Target, a Mor transcription activator domain-containing protein: MSEQLSHDLIALLGDGAFIALVEAFGGTRVYIPVTPDADHEIAAAIGTDMAHRLGQRYAPAVLRIPLARAFRARHYRAKGLSNAQIARALGITESGVDKLFARMDDKPVKGSAQLSLDI

Starting binder, a nanobody (VHH) of 119 residues: QLQLVESGGGLVQPGGSLRLSCEASGFPVKNLSIYWYRQAPGKQRELVAFILRRGVTDYADSVKGRFTISRDNAKNTVYLQMNSLRPEDTAIYYCVTHAYLNNEFTDYWGKGTPVTVSS

Backbone model:
Amino acid sequence: MSEQLSHDLIALLGDGAFIALVEAFGGTRVYIPVTPDADHEIAAAIGTDMAHRLGQRYAPAVLRIPLARAFRARHYRAKGLSNAQIARALGITESGVDKLFARMDDKPVKGSAQLSLDI
Amino acid sequence: QLQLVESGGGLVQPGGSLRLSCEASGFPVKNLSIYWYRQAPGKQRELVAFILRRGVTDYADSVKGRFTISRDNAKNTVYLQMNSLRPEDTAIYYCVTHAYLNNEFTDYWGKGTPVTVSS
Repeated sequence: MSEQLSHDLIALLGDGAFIALVEAFGGTRVYIPVTPDADHEIAAAIGTDMAHRLGQRYAPAVLRIPLARAFRARHYRAKGLSNAQIARALGITESGVDKLFARMDDKPVKGSAQLSLDI
Repeated sequence: QLQLVESGGGLVQPGGSLRLSCEASGFPVKNLSIYWYRQAPGKQRELVAFILRRGVTDYADSVKGRFTISRDNAKNTVYLQMNSLRPEDTAIYYCVTHAYLNNEFTDYWGKGTPVTVSS
């Protein structure tokens, strides 16, 4: 897993498209065509504009998409998942989740989505 | 445009069962992570269950063993099977996805389906 590739992808795609990419393909190898069409699996996950950005930057290439566990853990915490639920979502132990959060400069608070969702 | 529509709620006696449906339109449900939240009158909304786009599921402790979430891609629908219902399960149930569409990360909420569990 490359921290540099994650940083490069975030810079290229932004946080929203990056989370969609790693949720769909994290830990897998994905072929990046020169011109991904709308039916391509990448375009289905992040939209054609962002798929084209990947193509312009990397194609033709096979990328190993980062697992982005720390980034995903922060995302899931914001949505109200407990550490046990995050561990299952990431495929790691609860102590592994604890370590991810302990290494962060700004530790997330359990998601306001559960607390701020008023009718 | 992506829309989520819940159905299947109603009045049921304690110990009974209901199957809630969350039908997606405008986007394939196989590419969505679906979260079920519920809100009882005067209470904060709480996360009940989720199914991530890659198939990971989990549940709040209060419903584990009684509720089962599943996805049917052919019908573009996520189901929440609720068994052994208790008065404490009385709430409006919402299906939600947090999706990256139109270059924006946006929460898509159904309108909710009410569930009442009473004698």

The site is mostly helical. One part, around the target's Lys79, Leu81, Gln85 and Arg88, mixes positive charge with hydrophobic surface. Another is a largely nonpolar patch formed by the target's Gly16, Ala17, Ile46 and Met50, and the stretch from Glu23 to Gly26 also takes part. The nanobody meets the site with its three binding loops, CDR1 to CDR3, and with some framework residues.

Every structure described here, and every gain or loss in binding, is a computational estimate, not a measurement. Each step makes a change to the parent, the best-ranked design at that point, and is compared with it. Residues are numbered sequentially along each chain, not by an antibody scheme.

## Step 1: Asp58→Ser

Please excuse the basic question, but what does Asp58→Ser in the binder do to affinity for the target?

Prediction: Reduces it greatly. Asp58, in CDR2, lies against the target's Gln85 and Arg88 and forms a salt bridge with the arginine. With serine, the binder has no reliable placement on the target. A short, neutral side chain probably cannot replace that charge pairing. The starting design remains the parent.

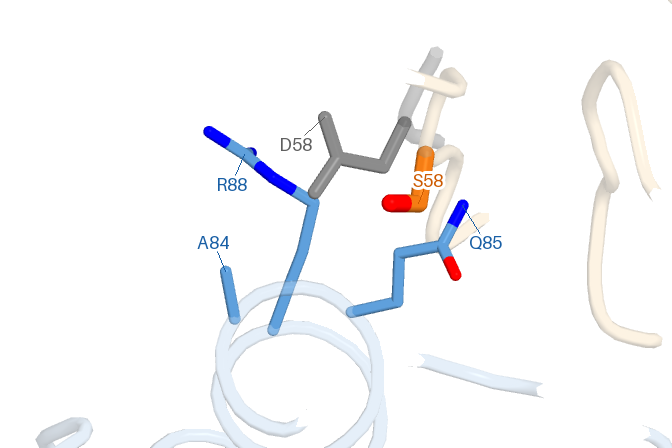
Asp58→Ser, with the old side chain in gray, the new one in orange and the target's Ala84, Gln85 and Arg88 in blue. Throughout, dashed lines are the polar contacts of just the one model drawn; some don't hold up in repeat predictions, and the text doesn't count them.

## Step 2: Tyr35→Glu

Does Tyr35→Glu help or hurt?

Prediction: Hurts badly. Tyr35, in CDR1, rests against the target's Lys79 and Leu81. Glutamate could in principle pair with the lysine, but no trustworthy complex emerges. The aromatic ring likely suits the leucine and the lysine's hydrocarbon stem better than a charged group does. Tyr35 stays.

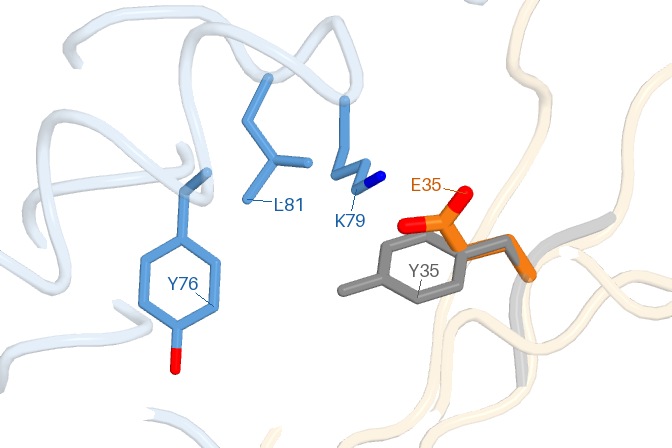
Tyr35→Glu, laid onto the parent's pose, with the target's Tyr76, Lys79 and Leu81.

## Step 3: Tyr35→Asp

What's the effect of Tyr35→Asp on binding to the target, in brief?

Prediction: Strongly negative. The ring that covers the target's Lys79 and Leu81 gives way to an even shorter acid, and the binder's position is again uncertain. Together, the two acids suggest that a nearby positive charge does not make up for lost hydrophobic packing. The change is dropped.

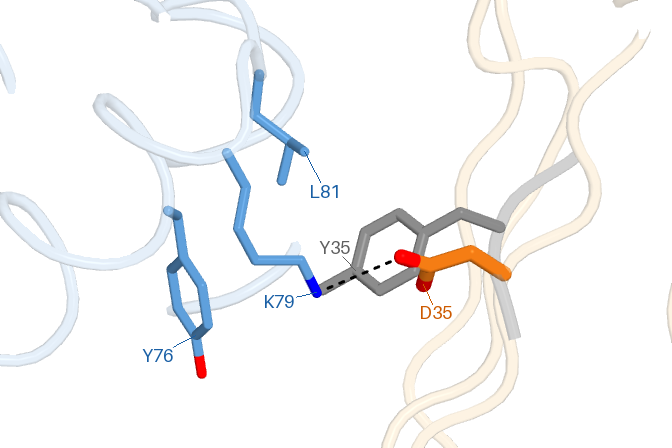
Tyr35→Asp beside the target's Tyr76, Lys79 and Leu81.

## Step 4: Asp58→Leu

What does Asp58→Leu do to affinity for the target?

Prediction: Reduces it sharply. Leucine is branched much like aspartate, but it cannot form a salt bridge with the target's Arg88. No convincing bound arrangement results, which hints that shape alone is not enough beside the target's polar Gln85 and Arg88. The parent keeps Asp58.

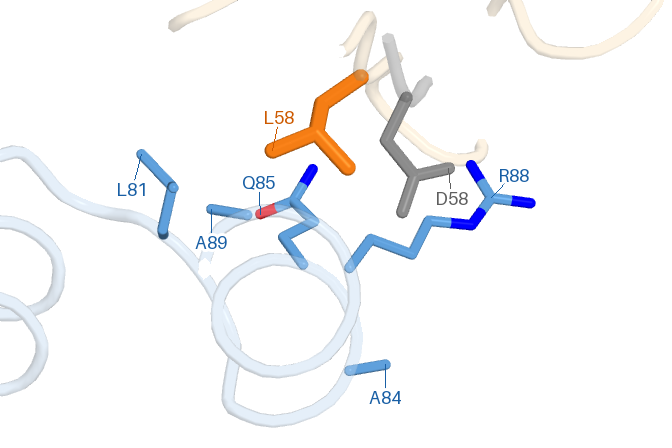
Asp58→Leu with the target's Leu81, Ala84, Gln85, Arg88 and Ala89.

## Step 5: Asp58→Gln

Does Asp58→Gln help or hurt?

Prediction: Hurts a great deal. Glutamine is polar and can form hydrogen bonds, yet this variant cannot be placed with confidence either. The likely missing ingredient is the negative charge that aspartate presents to the target's Arg88. The parent is unchanged.

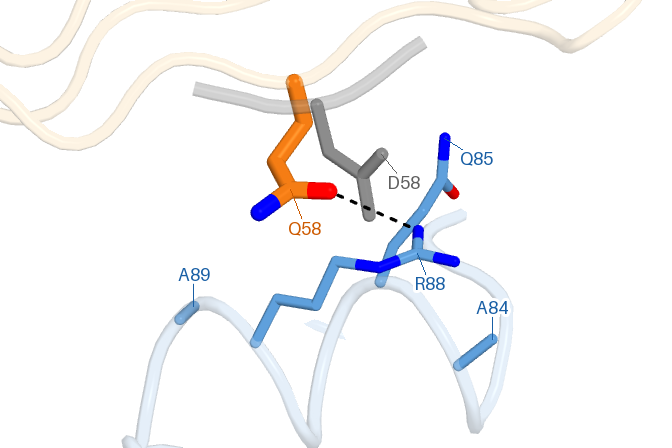
Asp58→Gln near the target's Ala84, Gln85, Arg88 and Ala89.

## Step 6: Asp58→Tyr

In short, what's the effect of Asp58→Tyr on binding?

Prediction: Very negative. An aromatic ring can stack against arginine, but no dependable model shows tyrosine doing so with the target's Arg88. The change adds bulk and removes the charge behind the salt bridge, and either may matter. Asp58 is retained.

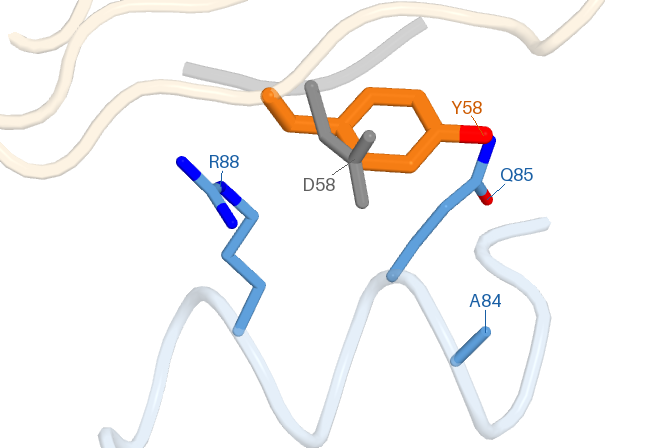
Asp58→Tyr alongside the target's Ala84, Gln85 and Arg88.

## Step 7: Ser33→Gly

A simple question, perhaps, but what does Ser33→Gly do to affinity?

Prediction: Reduces it severely. Ser33, in CDR1, only grazes the target's Glu23, yet glycine leaves the binding mode unresolved. So light a contact does not explain so large a loss. The hydroxyl may matter more than it appears to, or glycine may loosen the backbone. Serine stays.

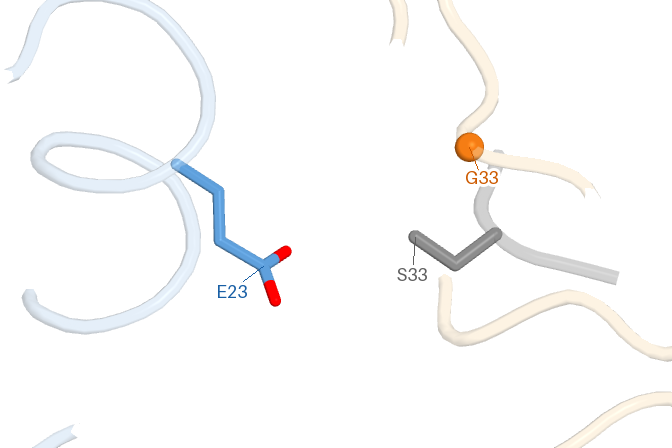
Ser33→Gly with the target's Glu23.

## Step 8: Asn31→Tyr

Does Asn31→Tyr help or hurt?

Prediction: Hurts. Asn31, in CDR1, scarcely reaches the target's Ala44, whereas tyrosine settles against Ala44 and Ala45. The binder's Arg54 also gains packing against the target's Gly26. These contacts do not account for the decline, a reminder that touching more of the target need not improve a design. Asn31 is kept.

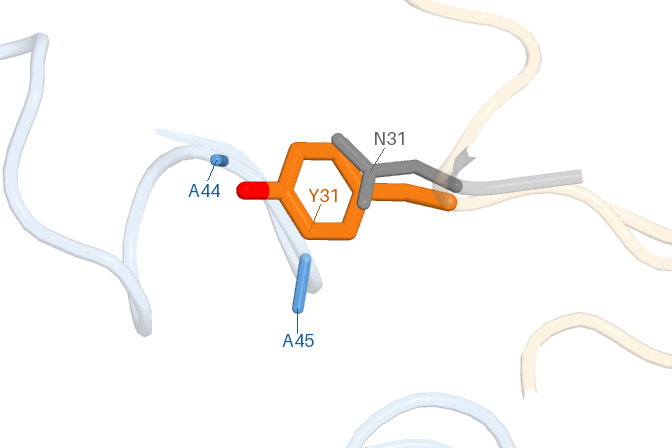
Asn31→Tyr next to the target's Ala44 and Ala45.

## Step 9: Asp107→Trp

What's the effect of Asp107→Trp on binding to the target, briefly?

Prediction: Heavily negative. Asp107, in CDR3, forms a salt bridge with the target's Lys79. With tryptophan, the modelled complex is too uncertain to read. Trading a small charge partner for a large neutral ring is the plausible cause. The parent stands.

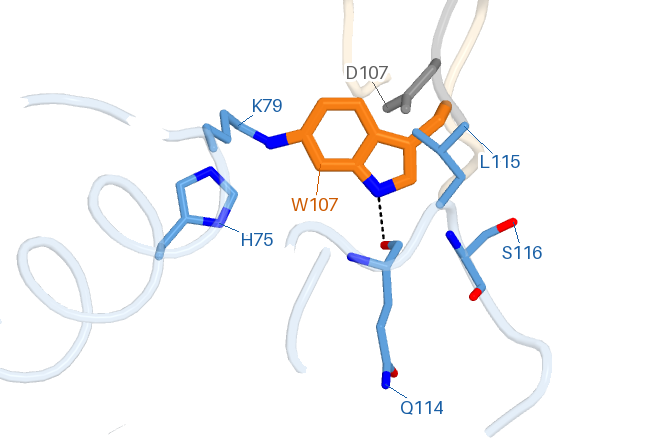
Asp107→Trp with the target's His75, Lys79, Gln114, Leu115 and Ser116.

## Step 10: Phe50→Val

What does Phe50→Val do to affinity for the target?

Prediction: Reduces it by a wide margin. Phe50, in CDR2, presses against the target's Leu81 and Gln85, while the valine variant finds no well-defined position. Valine is also hydrophobic, so what it lacks is probably the ring's reach and broad face. Phe50 remains.

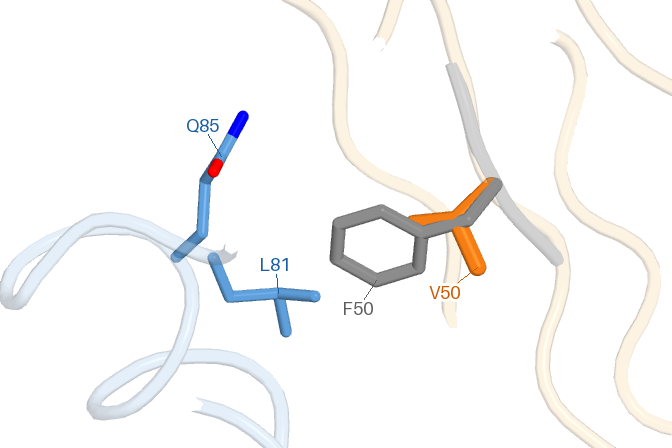
Phe50→Val, laid onto the parent's pose, with the target's Leu81 and Gln85.

## Step 11: Arg54→Ile

Does Arg54→Ile help or hurt?

Prediction: Hurts. Arg54, in CDR2, leans on the target's Ala24 and hydrogen-bonds to the backbone of Gly26. Isoleucine only brushes the target's Glu23, Arg72 and Ala89, and the binder shifts. Its Leu47 and Arg53 pick up the target's Gly80 and Ala20, respectively, but its Asp58 loses packing against Arg88 and its Tyr100 leaves Gly16 and Ala17. Arginine's hydrogen bond may help hold the whole binder in register, and Arg54 stays.

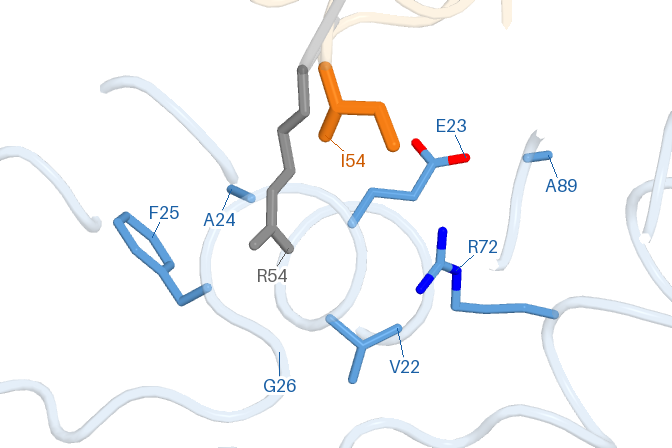
Arg54→Ile with the target's Val22 to Gly26, Arg72 and Ala89.

## Step 12: Tyr100→Phe

What's the effect of Tyr100→Phe on binding to the target?

Prediction: Positive. At this CDR3 position, both rings sit against the target's Gly16, Ala17, Ile46 and Met50. The only chemical difference is tyrosine's hydroxyl, which is probably costly to pull out of water onto such a nonpolar patch. The Phe100 design becomes the parent.

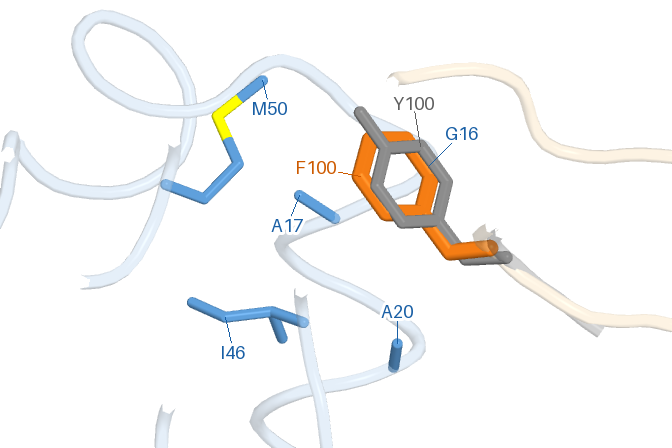
Tyr100→Phe among the target's Gly16, Ala17, Ala20, Ile46 and Met50.

## Step 13: Asp58→Tyr

With Phe100 in place, what does Asp58→Tyr do to affinity?

Prediction: Reduces it greatly, as before. In this parent's model, Asp58 touches the target's Gln85 without a salt bridge to Arg88, yet tyrosine still leaves no credible complex. Aspartate's small size or a looser charge attraction may therefore count as well. The Phe100 parent is kept.

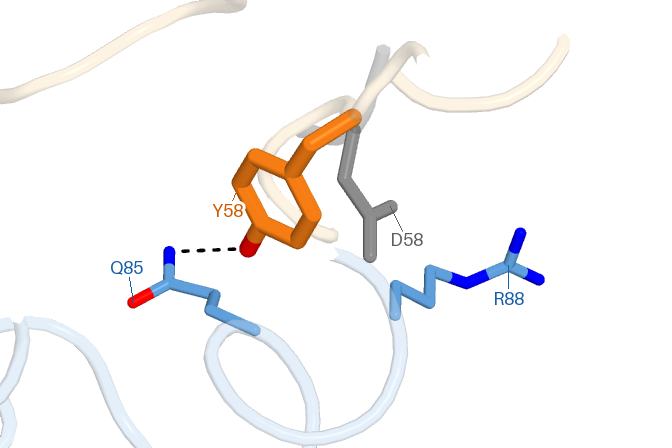
Asp58→Tyr beside the target's Gln85 and Arg88.

## Step 14: Arg53→Val

Does Arg53→Val help or hurt?

Prediction: Helps. Arg53, in CDR2, lies along the target's Glu23 and Ala24, and valine keeps only Ala24. The binder's Tyr35 loses packing against the target's Leu81, its Arg54 loses a hydrogen bond to the Ala24 backbone, and its Lys64 comes close to the target's like-charged Arg88. The contacts do not explain the gain, though a compact side chain may cover the alanine at less cost than a long, flexible, charged one. Val53 joins Phe100 in the parent.

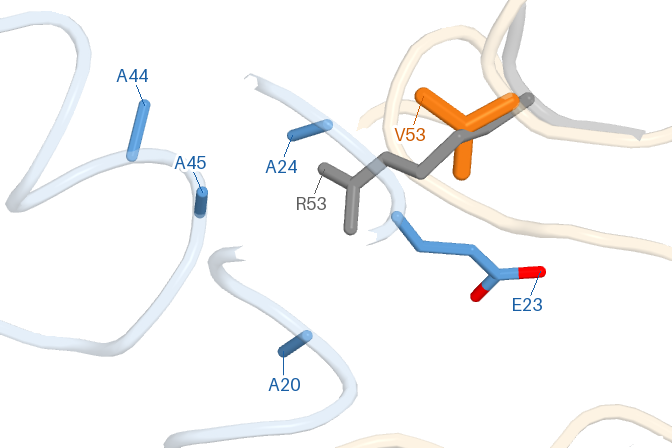
Arg53→Val with the target's Ala20, Glu23, Ala24, Ala44 and Ala45.

## Step 15: Phe105→Ser

What's the effect of Phe105→Ser on binding?

Prediction: Positive. Phe105, in CDR3, contacts the target's Gly16, Ile19 and His75, while serine just skims Gly16. Elsewhere, the binder's Tyr35 regains the target's Leu81, and its Asp107 recovers the salt bridge to Lys79 that the parent's model lacks. Removing the ring may let these parts of the interface sit better. Ser105 is carried forward with Val53 and Phe100.

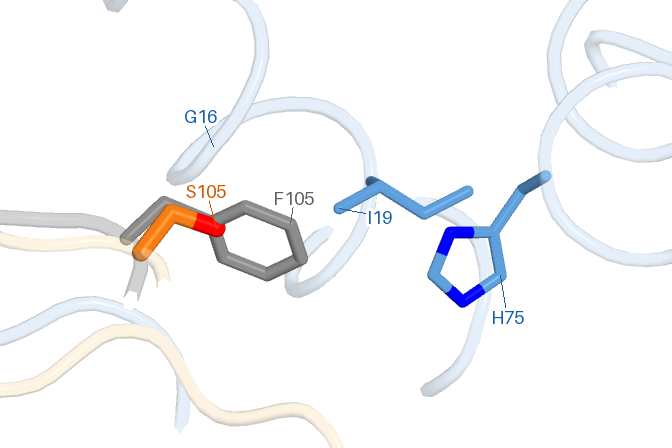
Phe105→Ser near the target's Gly16, Ile19 and His75.

## Step 16: Phe100→Tyr

What does Phe100→Tyr do to this parent's affinity for the target?

Prediction: Reduces it. Tyrosine still meets the target's Gly16, Ala17 and Met50 but loses Ile46. Added packing, by the binder's Arg54 against the target's Phe25 and Gly26 and by its Ser105 against Gly16, does not compensate. As in step 12, the patch seems to prefer a ring without a hydroxyl. Phe100 stays.

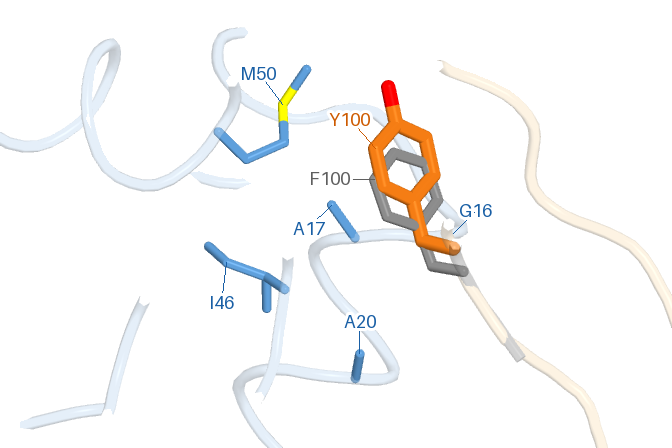
Phe100→Tyr among the target's Gly16, Ala17, Ala20, Ile46 and Met50.

## Step 17: His98→Phe

Does His98→Phe help or hurt?

Prediction: Hurts. His98, in CDR3, nestles against the target's His75 and Lys79 and hydrogen-bonds to the lysine. Phenylalanine keeps the packing but not the bond, and the binder moves. Its Tyr35, Leu52 and Arg54 lose packing against the target's Lys79, Tyr76 and Ala24, respectively. In exchange, its Phe27 reaches the target's Ala45, and its Arg54 touches Phe25 and bonds to the Glu23 backbone. Histidine's polar ring probably helps set the binder's orientation, and the parent keeps it.

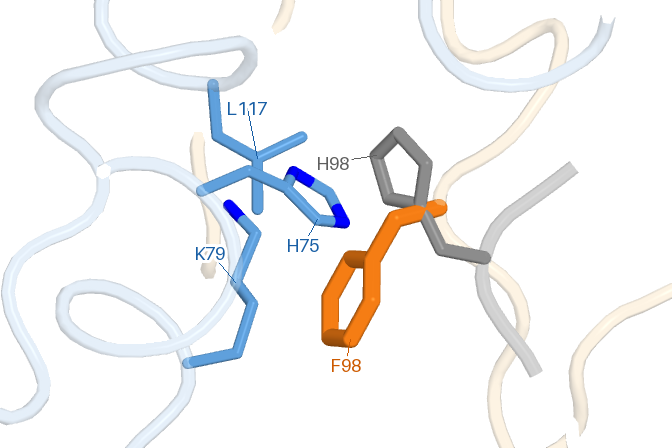
His98→Phe with the target's His75, Lys79 and Leu117.

## The best-ranked design

Which variant comes out on top?

The one carrying Arg53→Val/Tyr100→Phe/Phe105→Ser. It ranks far above the starting design, and its interface is predicted with confidence.

Its sequence: QLQLVESGGGLVQPGGSLRLSCEASGFPVKNLSIYWYRQAPGKQRELVAFILVRGVTDYADSVKGRFTISRDNAKNTVYLQMNSLRPEDTAIYYCVTHAFLNNESTDYWGKGTPVTVSS

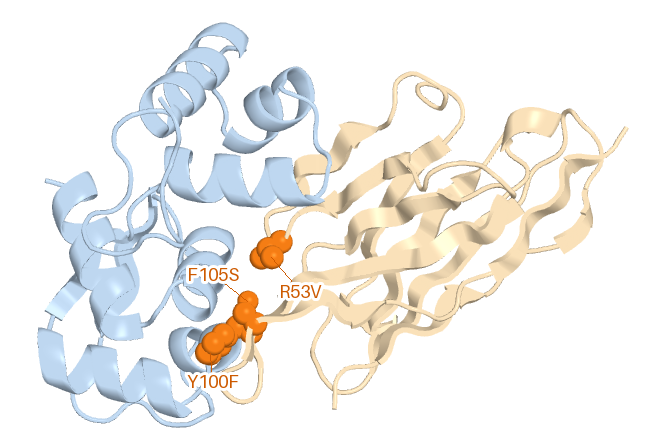
The whole final complex, with the target in pale blue, the binder in pale orange and the side chains that differ from the start as orange spheres.

## What does this target want from a binder?

The predictions favor small acidic side chains facing the target's positive charges: the binder's Asp58 at Arg88 and its Asp107 at Lys79. The target's Lys79 also takes a hydrogen bond from the binder's His98 and, at its backbone, from framework Tyr37. Around the target's Leu81, they favor the binder's aromatic Tyr35 and Phe50, with framework Leu47 alongside.

On the target's nonpolar Gly16, Ala17, Ile46 and Met50, phenylalanine at binder position 100 is predicted to do better than tyrosine. Along the target's Glu23 to Gly26, the preferred binder residues are a compact Val53, an Arg54 that bonds to the backbone, and Ser33, which hydrogen-bonds to Glu23 in the final model. At binder position 105, a small serine is favored over phenylalanine, even though it touches less.

In the binder, the predictions argue against neutral replacements for Asp58, tryptophan at 107, acids at 35, a shorter side chain at 50, glycine at 33 and tyrosine at 31. They also disfavor trading the hydrogen-bonding Arg54 or His98 for a purely hydrophobic residue.